# Nanobody mutations against an Aliivibrio HPt domain-containing protein

The target was an HPt (histidine phosphotransfer) domain-containing protein from Aliivibrio, and the sequence used may represent just one domain of it. The site lay on its helices, where a hydrophobic patch was bordered by polar and acidic side chains.

Target sequence: MINIEMLDDMFGGDKEITQQLFELYLEENATTGDIILTQYESNDLSALFHTSHTLSGALGNLCEMDILPKIKEIEAAAKTENTPNKETIDTVIEGLNKIKEQMRNHLSS

Starting nanobody: QLQLVESGGGLVQAGGSMRLSCAASRNIIFFAMGWHRQAPGKQRELVAKISGDITNYADSVKGRFTISRDNTKNTVYLQMNSLKVEDTAVYYCAADASLLDLEKWGQGTQVTVSS

Structure prediction before any mutation:
């Protein structure tokens, strides 16, 4: 989950900056969970590596700490041309949906 | 997703001027924006970059090219003066938001400088 309080503190308490960052993230990543599932099911490990690598960087900068280790597992496996564990894929997809909901709830408050 | 569309390229005589535009599909407040170019048989090279109010230029274009942006129009410009045949290339607009590990490129616009 995103640590919104920590993220707001990083921006000096300027909640508008955090809100605009969430809007940008959601615009770019609304379907990333579906993309990961498709890449996994088609065994497209090169694409899966690039998707997970980019996602790992973004969520790390957003102070995400719960799903990030699982995303890094996917990235590491795909980098060495190994198929990630299905349980790890499912955990990440579920986590991304929860992060999306967390951000949308924050934007509507 | 962020999309970038370049325009303004074409044929121009040496010594002439040309202005390129890059229209973004959303506000670019988290992005450093840049122009790159690739001449035939050469590697793509950075021409100009703008981040906030700070600009940076390749030595080969300093004093001749000016990058600017209009945040109200979500558009970045490259004003090119005193054009040389060596400036002939495909020019690409690029956007980089390191905070989200995002890098986006336009499709490019051809600039041809004739002697």
């Amino acid at each position: 989950m995103i640590n919104i309080e920590m993220l707001d503190d990083m921006f000096g308490g300027d909640k508008e900056i955090t809100q605009q960052l969430f809007e940008l993230y959601l615009e770019e990543n609304a379907t990333t969970g579906d993309i990961i599932l498709t890449q996994y099911e088609s065994n497209d490990l090169s694409a899966l590596f690039h998707t997970s690598h980019t996602l790992s960087g973004a969520l790390g900068n957003l102070c995400e700490m719960d799903i990030l280790p699982k995303i890094k597992e996917i990235e590491a496996a795909a980098k060495t041309e190994n198929t990630p564990n299905k349980e790890t894929i499912d955990t990440v997809i579920e986590g991304l949906n929860k992060i999306k909901e967390q951000m949308r709830n924050h934007l509507s408050s | 997703q962020l999309q970038l569309v370049e325009s303004g390229g074409g044929l121009v005589q040496a010594g002439g001027s040309m202005r390129l535009s890059c229209a973004a599909s959303r506000n670019i407040i988290f992005f450093a924006m840049g122009w790159h170019r690739q001449a035939p048989g050469k590697q793509r090279e950075l021409v100009a970059k703008i981040s906030g109010d700070i600009t940076n230029y390749a030595d080969s274009v300093k004093g001749r090219f000016t990058i600017s942006r209009d945040n109200t129009k979500n558009t970045v410009y490259l004003q090119m003066n005193s054009l040389k045949v060596e400036d002939t290339a495909v020019y690409y607009c690029a956007a980089d938001a390191s905070l989200l590990d995002l890098e986006k490129w336009g499709q490019g616009t051809q600039v041809t400088v004739s002697s």

Every structure, contact and binding outcome described here came from computation, and none was measured. Residues are numbered sequentially along each chain, without an antibody numbering scheme.

The target's Leu21, Leu24, Tyr25 and Leu62 formed the patch, with Gln20, Glu27, Glu28, Thr54 and Asn61 around it. The starting nanobody met this surface with its CDR1 and CDR3 loops and its N-terminus. Each round mutated the current lead, meaning the best design up to that point, and was judged against it.

Round 1. D101G removed the side chain of a CDR3 aspartate that had rested against the target's Thr54. The mutation was predicted to improve binding, and the variant became the current lead. Gly101 only grazed Thr54, and the binder's Ser98 lost a backbone hydrogen bond to the target's Asn61, so the contacts did not explain the gain. One possibility is that holding a carboxylate against the target cost more in lost hydration than the contact repaid.

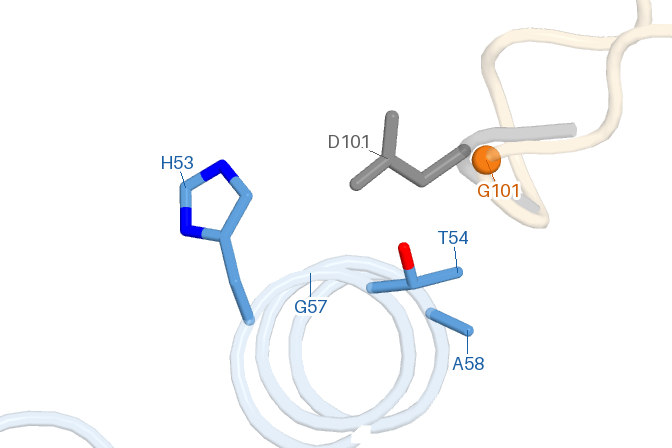
The D101G mutation, with the old side chain in gray, the new residue in orange, and the target's His53, Thr54, Gly57 and Ala58 in blue. Each close-up shows one of several predicted models, with close polar atoms joined by dashes; the text follows the consensus of the predictions, so the two can differ.

Round 2. F30L/S98E changed both loops. In CDR1, Phe30 had lain against the target's Ile17, Gln20, Leu21 and Leu24, while Ser98 in CDR3 had only brushed Asn61. Together the mutations were predicted to improve binding, and both were carried forward. Leu30 kept the phenylalanine's contacts except Ile17, and Glu98 stayed as peripheral as the serine. Elsewhere, the binder's Asn27 gained a hydrogen bond to the target's Gln20, its Leu99 reached Phe11, and its Ile29 lost contact with Gln20. A smaller residue at position 30 may have let the loops settle differently, but neither mutation could be credited alone.

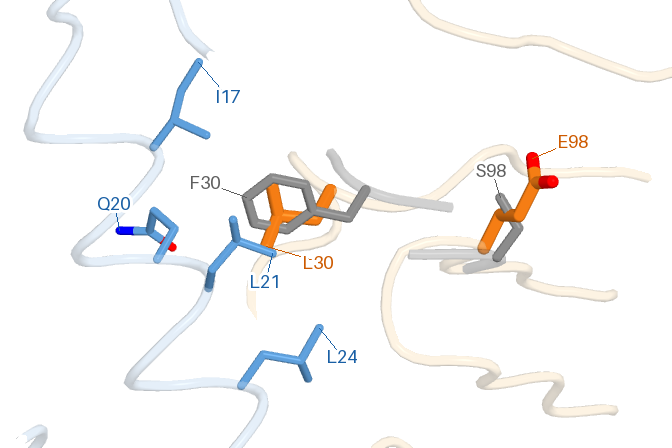
F30L/S98E, shown with the target's Ile17, Gln20, Leu21 and Leu24.

Round 3. L102H put histidine in place of a CDR3 leucine that had sat against the target's Leu24 and Glu28. This was predicted to impair binding severely, and the current lead stood. The variant could not be placed reliably on the target, leaving no new contacts to interpret. A polar, flat ring was probably a poor substitute for an aliphatic side chain beside Leu24.

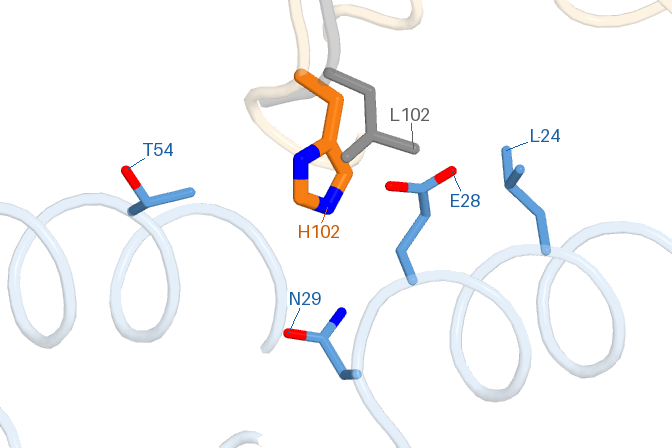
L102H beside the target's Leu24, Glu28, Asn29 and Thr54.

Round 4. E98G/L100I altered two CDR3 residues. Glu98 had made only glancing contact with the target's Asn61, whereas Leu100 had nestled among Leu21, Leu24, Tyr25 and Leu62. The pair was predicted to impair binding greatly and was dropped. Gly98 still skimmed Asn61, but Ile100 retained only Leu24, and the binder's Leu102 lost its own contact with that residue. The lost hydrophobic packing suggested position 100 as the cause, although this round could not exclude an effect of the flexible glycine.

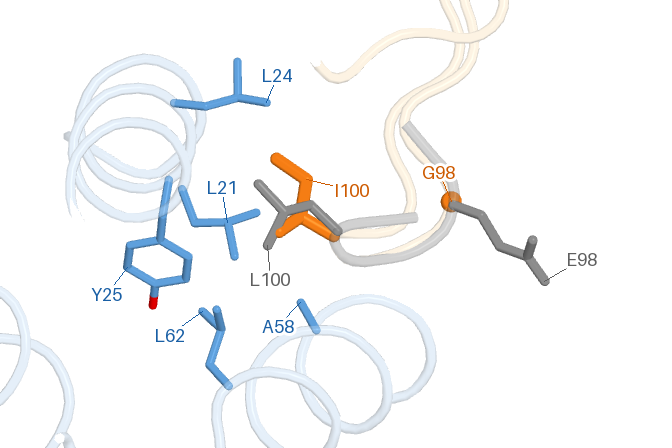
E98G/L100I, with the target's Leu21, Leu24, Tyr25, Ala58 and Leu62.

Round 5. R26E/N27E placed two glutamates in CDR1. Arg26 had leaned on the target's Leu24 and formed a salt bridge with its Glu27, and the binder's Asn27 had hydrogen-bonded to Gln20. Predicted binding was heavily impaired, so neither mutation was kept. No dependable model of the complex emerged. Replacing a salt bridge with like charges near the target's Glu27 and Glu28 plausibly caused repulsion, though the share of each mutation remained unknown.

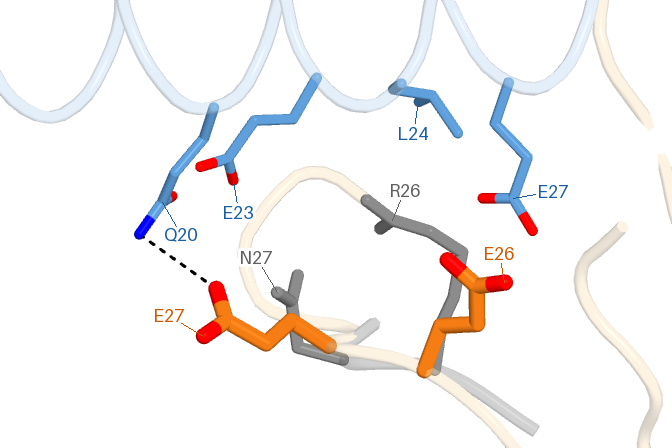
R26E/N27E near the target's Gln20, Glu23, Leu24 and Glu27.

Round 6. L100Y substituted tyrosine for the CDR3 leucine that contacted the target's Leu21, Leu24, Tyr25 and Leu62. Tyrosine was predicted to impair binding by a wide margin, and leucine stayed. The variant had no well-defined position on the target. The likeliest reading is that a long, rigid ring ending in a hydroxyl did not fit the nonpolar space that leucine had occupied.

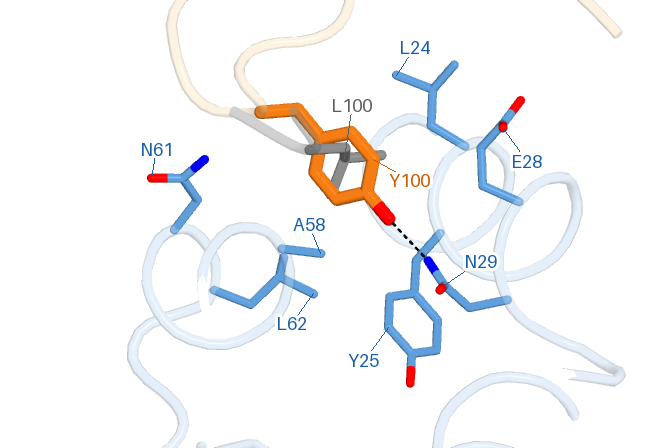
L100Y among the target's Leu24, Tyr25, Glu28, Asn29, Ala58, Asn61 and Leu62.

Round 7. N27L/F31Y changed the CDR1 asparagine that hydrogen-bonded to the target's Gln20 and the phenylalanine that lay on Leu24. A large impairment of binding was predicted, and the current lead was retained. The modelled arrangement was too uncertain to yield contacts. A leucine side chain cannot make the asparagine's hydrogen bond, and tyrosine may have pushed a hydroxyl into nonpolar surroundings. Either effect, or both, could have been responsible.

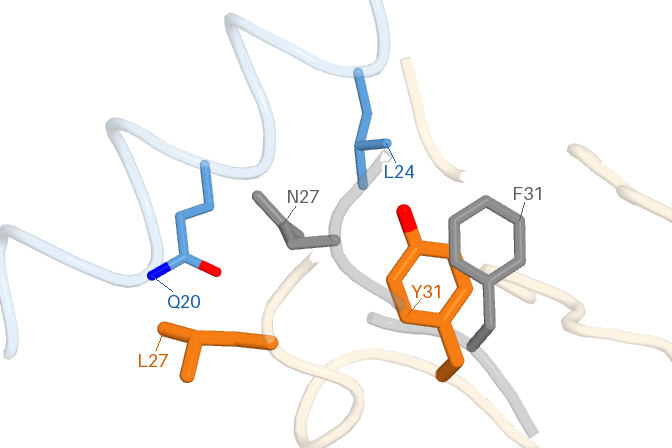
N27L/F31Y, shown with the target's Gln20 and Leu24.

Round 8. L30K introduced lysine where the binder's Leu30 had touched the target's Gln20, Leu21 and Leu24. It was predicted to impair binding sharply and was discarded. No trustworthy bound arrangement was found. Although lysine has a long hydrocarbon stem, its charged tip needs water or an acidic partner, and it was probably costly to hold against the target's leucines.

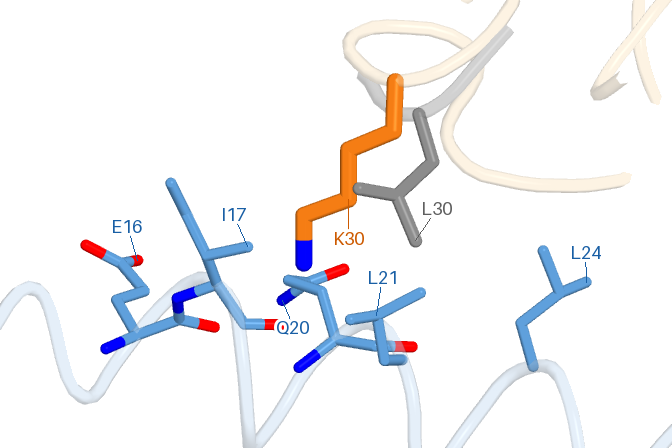
The L30K variant laid onto the earlier design's pose, with the target's Glu16, Ile17, Gln20, Leu21 and Leu24.

Round 9. L100I, now alone, replaced the binder's leucine amid the target's Leu21, Leu24, Tyr25 and Leu62. The single mutation was predicted to impair binding greatly, and it was not kept. As in round 4, Ile100 reached only Leu24, so the glycine in that round had not been needed for a large loss. Isoleucine matches leucine in size but branches closer to the backbone. Taken with the tyrosine result, this suggested that the pocket selected for leucine's shape as well as its hydrophobicity.

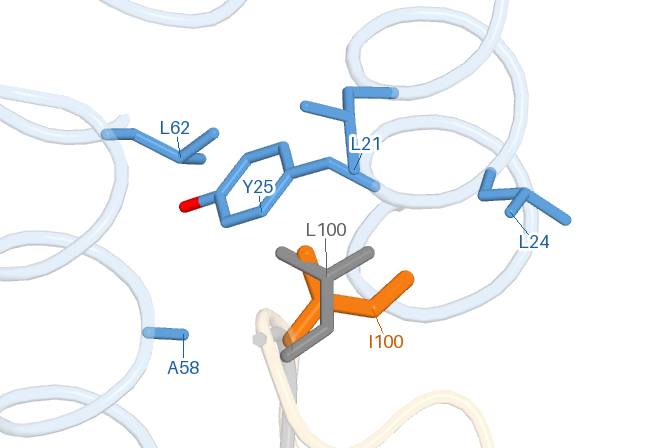
L100I among the target's Leu21, Leu24, Tyr25, Ala58 and Leu62.

Round 10. A97N enlarged a CDR3 alanine that had been in marginal contact with the target's Leu24. Asparagine was predicted to improve binding, and it joined D101G and F30L/S98E in the current lead. Asn97 touched Leu24 just as lightly, so the contacts offered no explanation. Its amide may have helped support the loop's conformation, but that remained conjecture.

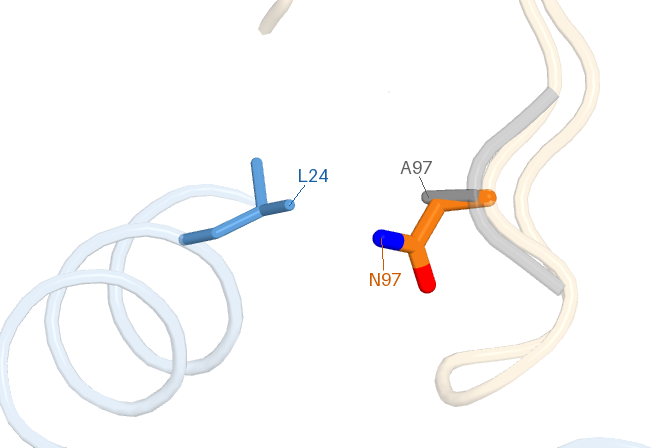
A97N beside the target's Leu24.

Round 11. G101T restored a side chain at the CDR3 position where glycine had scarcely reached the target's Thr54. Predicted binding was about the same, and the current lead kept glycine. Thr101 hydrogen-bonded to the backbone of Thr54 and rested against Gly57. A new hydrogen bond replaces bonds to water, so its net benefit can be small. The similar results for glycine and threonine suggested that round 1 had more to do with removing aspartate's charge than with adding flexibility.

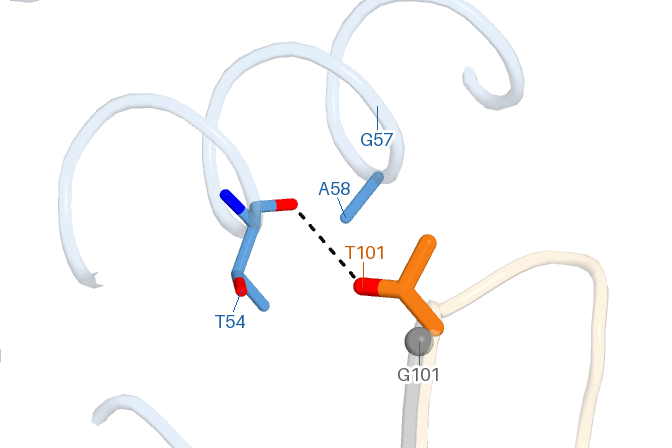
G101T, with the target's Thr54, Gly57 and Ala58.

Round 12. R26H exchanged the CDR1 arginine, which lay along the target's Leu24 and paired with Glu27, for histidine. The exchange was predicted to impair binding, and arginine was retained. His26 touched and hydrogen-bonded to Glu27, but the salt bridge and Leu24 contact disappeared, as did the bond from the binder's Asn27 to Gln20. The binder's Gln1 gained backbone-mediated hydrogen bonds with Glu27 and Glu28, and its Leu100 reached Ala58. These additions apparently could not make up for what a shorter, mostly neutral side chain gave away.

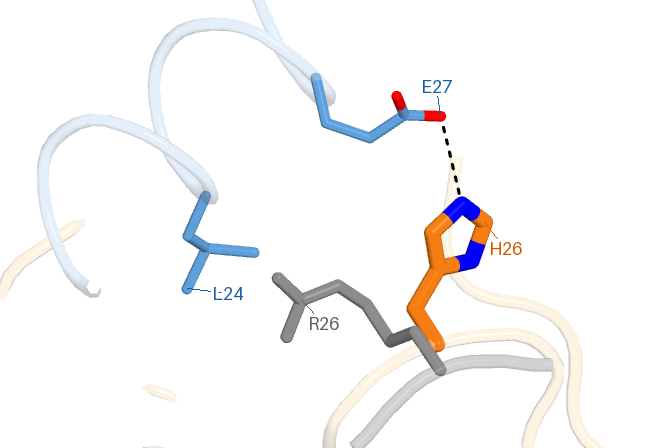
R26H near the target's Leu24 and Glu27.

Round 13. L30I swapped in an isomer of the binder's Leu30, which in the current lead contacted the target's Gln20 and Leu21. Binding was predicted to be impaired, so the variant was set aside. Ile30 kept those contacts and added Ile17 and Leu24. The binder's Asn27 and Ile29 settled against Gln20 and its Asn97 against Leu24, but Asn27 lost its hydrogen bond to Gln20. Branching near the backbone may have shifted CDR1 into an arrangement that touched more of the target while fitting it less well.

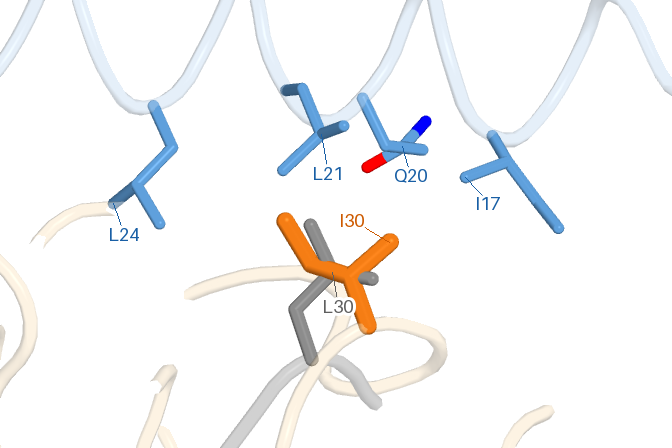
L30I, shown with the target's Ile17, Gln20, Leu21 and Leu24.

Round 14. K104R replaced the CDR3 lysine that formed a salt bridge with the target's Glu28. The mutation was predicted to leave binding essentially unchanged, and lysine stayed. Arg104 made the same salt bridge, suggesting that a positive charge within reach of Glu28 served equally well on either side chain.

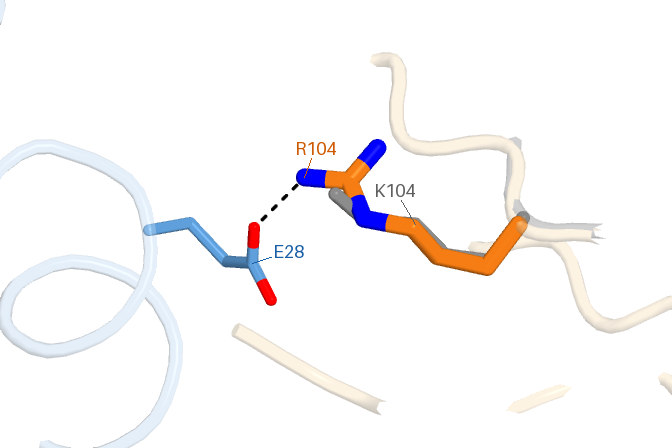
K104R beside the target's Glu28.

Round 15. I29Y put an aromatic ring at a CDR1 position where isoleucine had no consistent contact with the target. It made little difference to predicted binding and was not carried forward. Tyr29 did lie against the target's Gln20, but contact with a polar residue at the rim of the site probably buried too little nonpolar surface to matter.

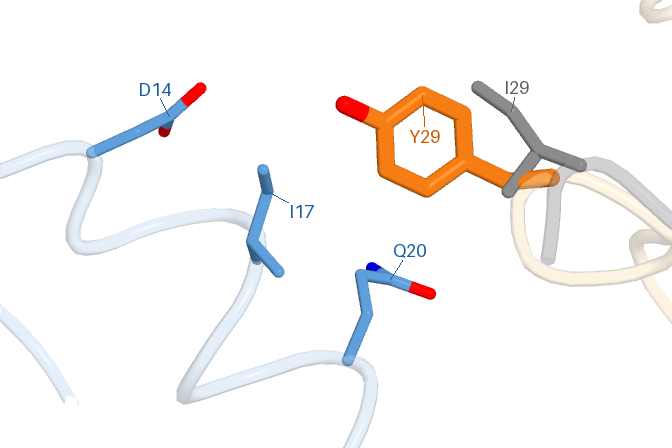
I29Y, with the target's Asp14, Ile17 and Gln20.

Round 16. R26K substituted lysine for the binder's arginine that contacted the target's Leu24 and formed a salt bridge with Glu27. This mutation was predicted to impair binding, leaving the current lead in place. Lys26 lay against Glu27 and preserved the salt bridge, and the binder's Gln1 gained a backbone hydrogen bond to the same residue. As with histidine, however, the Leu24 contact and the bond from the binder's Asn27 to Gln20 were lost. Charge alone therefore seemed insufficient, and arginine's reach and flat guanidinium group may have helped position CDR1.

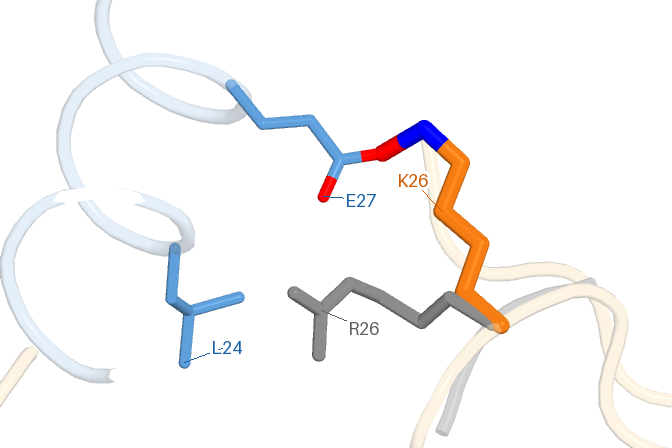
R26K near the target's Leu24 and Glu27.

Round 17. L102R placed arginine where the binder's Leu102 had rested on the target's Leu24 and Glu28. It was predicted to impair binding severely and was rejected. No reliable complex was obtained, so there was no evidence that arginine could pair with Glu28. Together with the histidine result, this suggested that the position needed to provide nonpolar cover for Leu24, even with an acidic residue close by.

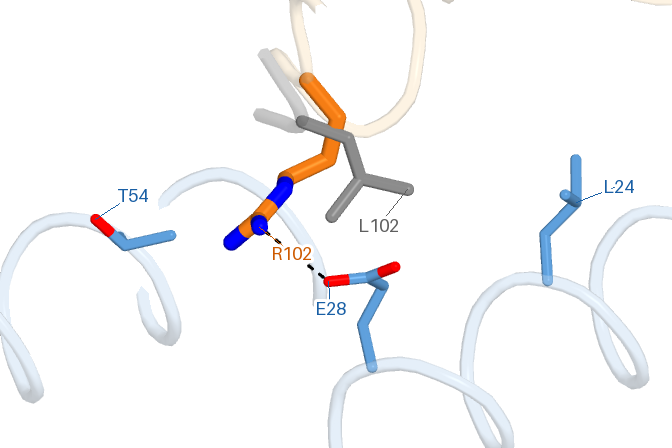
L102R beside the target's Leu24, Glu28 and Thr54.

The best design overall was the lead established in round 10, carrying F30L/A97N/S98E/D101G. Together these mutations were predicted to improve binding greatly over the start, and the interface was modelled with confidence.

Final nanobody: QLQLVESGGGLVQAGGSMRLSCAASRNIILFAMGWHRQAPGKQRELVAKISGDITNYADSVKGRFTISRDNTKNTVYLQMNSLKVEDTAVYYCAADNELLGLEKWGQGTQVTVSS

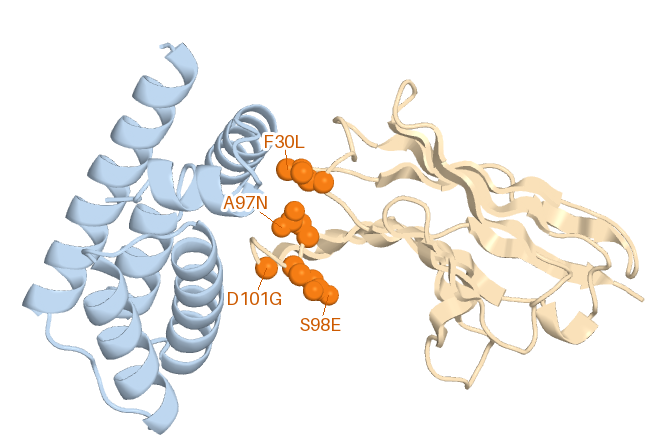
The whole final complex, with the target in pale blue, the binder in pale orange, and the side chains that differ from the start as orange spheres.

The predictions favored a binder that covered the target's hydrophobic patch with closely fitting leucines. The binder's Leu100 sat among Leu21, Leu24, Tyr25 and Leu62, its Leu102 covered Leu24, and its Leu30 met Gln20 and Leu21. The binder's Leu99 and Phe31 extended this nonpolar surface and its N-terminus contacted Glu28, although none of these was tested alone.

Around the patch, the predictions favored arginine at binder position 26, facing the target's Glu27, and either lysine or arginine at 104, facing Glu28. The hydrogen bond from the binder's Asn27 to Gln20 appeared worth preserving, since several poorer variants lost it. Small, uncharged glycine or threonine suited position 101, asparagine was preferred to alanine at 97, and position 29 tolerated tyrosine. Glu98 was carried along without separate evidence of benefit.

The predictions argued against lysine or isoleucine at position 30, isoleucine or tyrosine at 100, polar or charged replacements at 102, aspartate at 101, and the pairs R26E/N27E and N27L/F31Y. Additional contacts did not by themselves improve predicted binding, which seemed to depend more on side-chain shape over the patch and complementary charge along its acidic edge.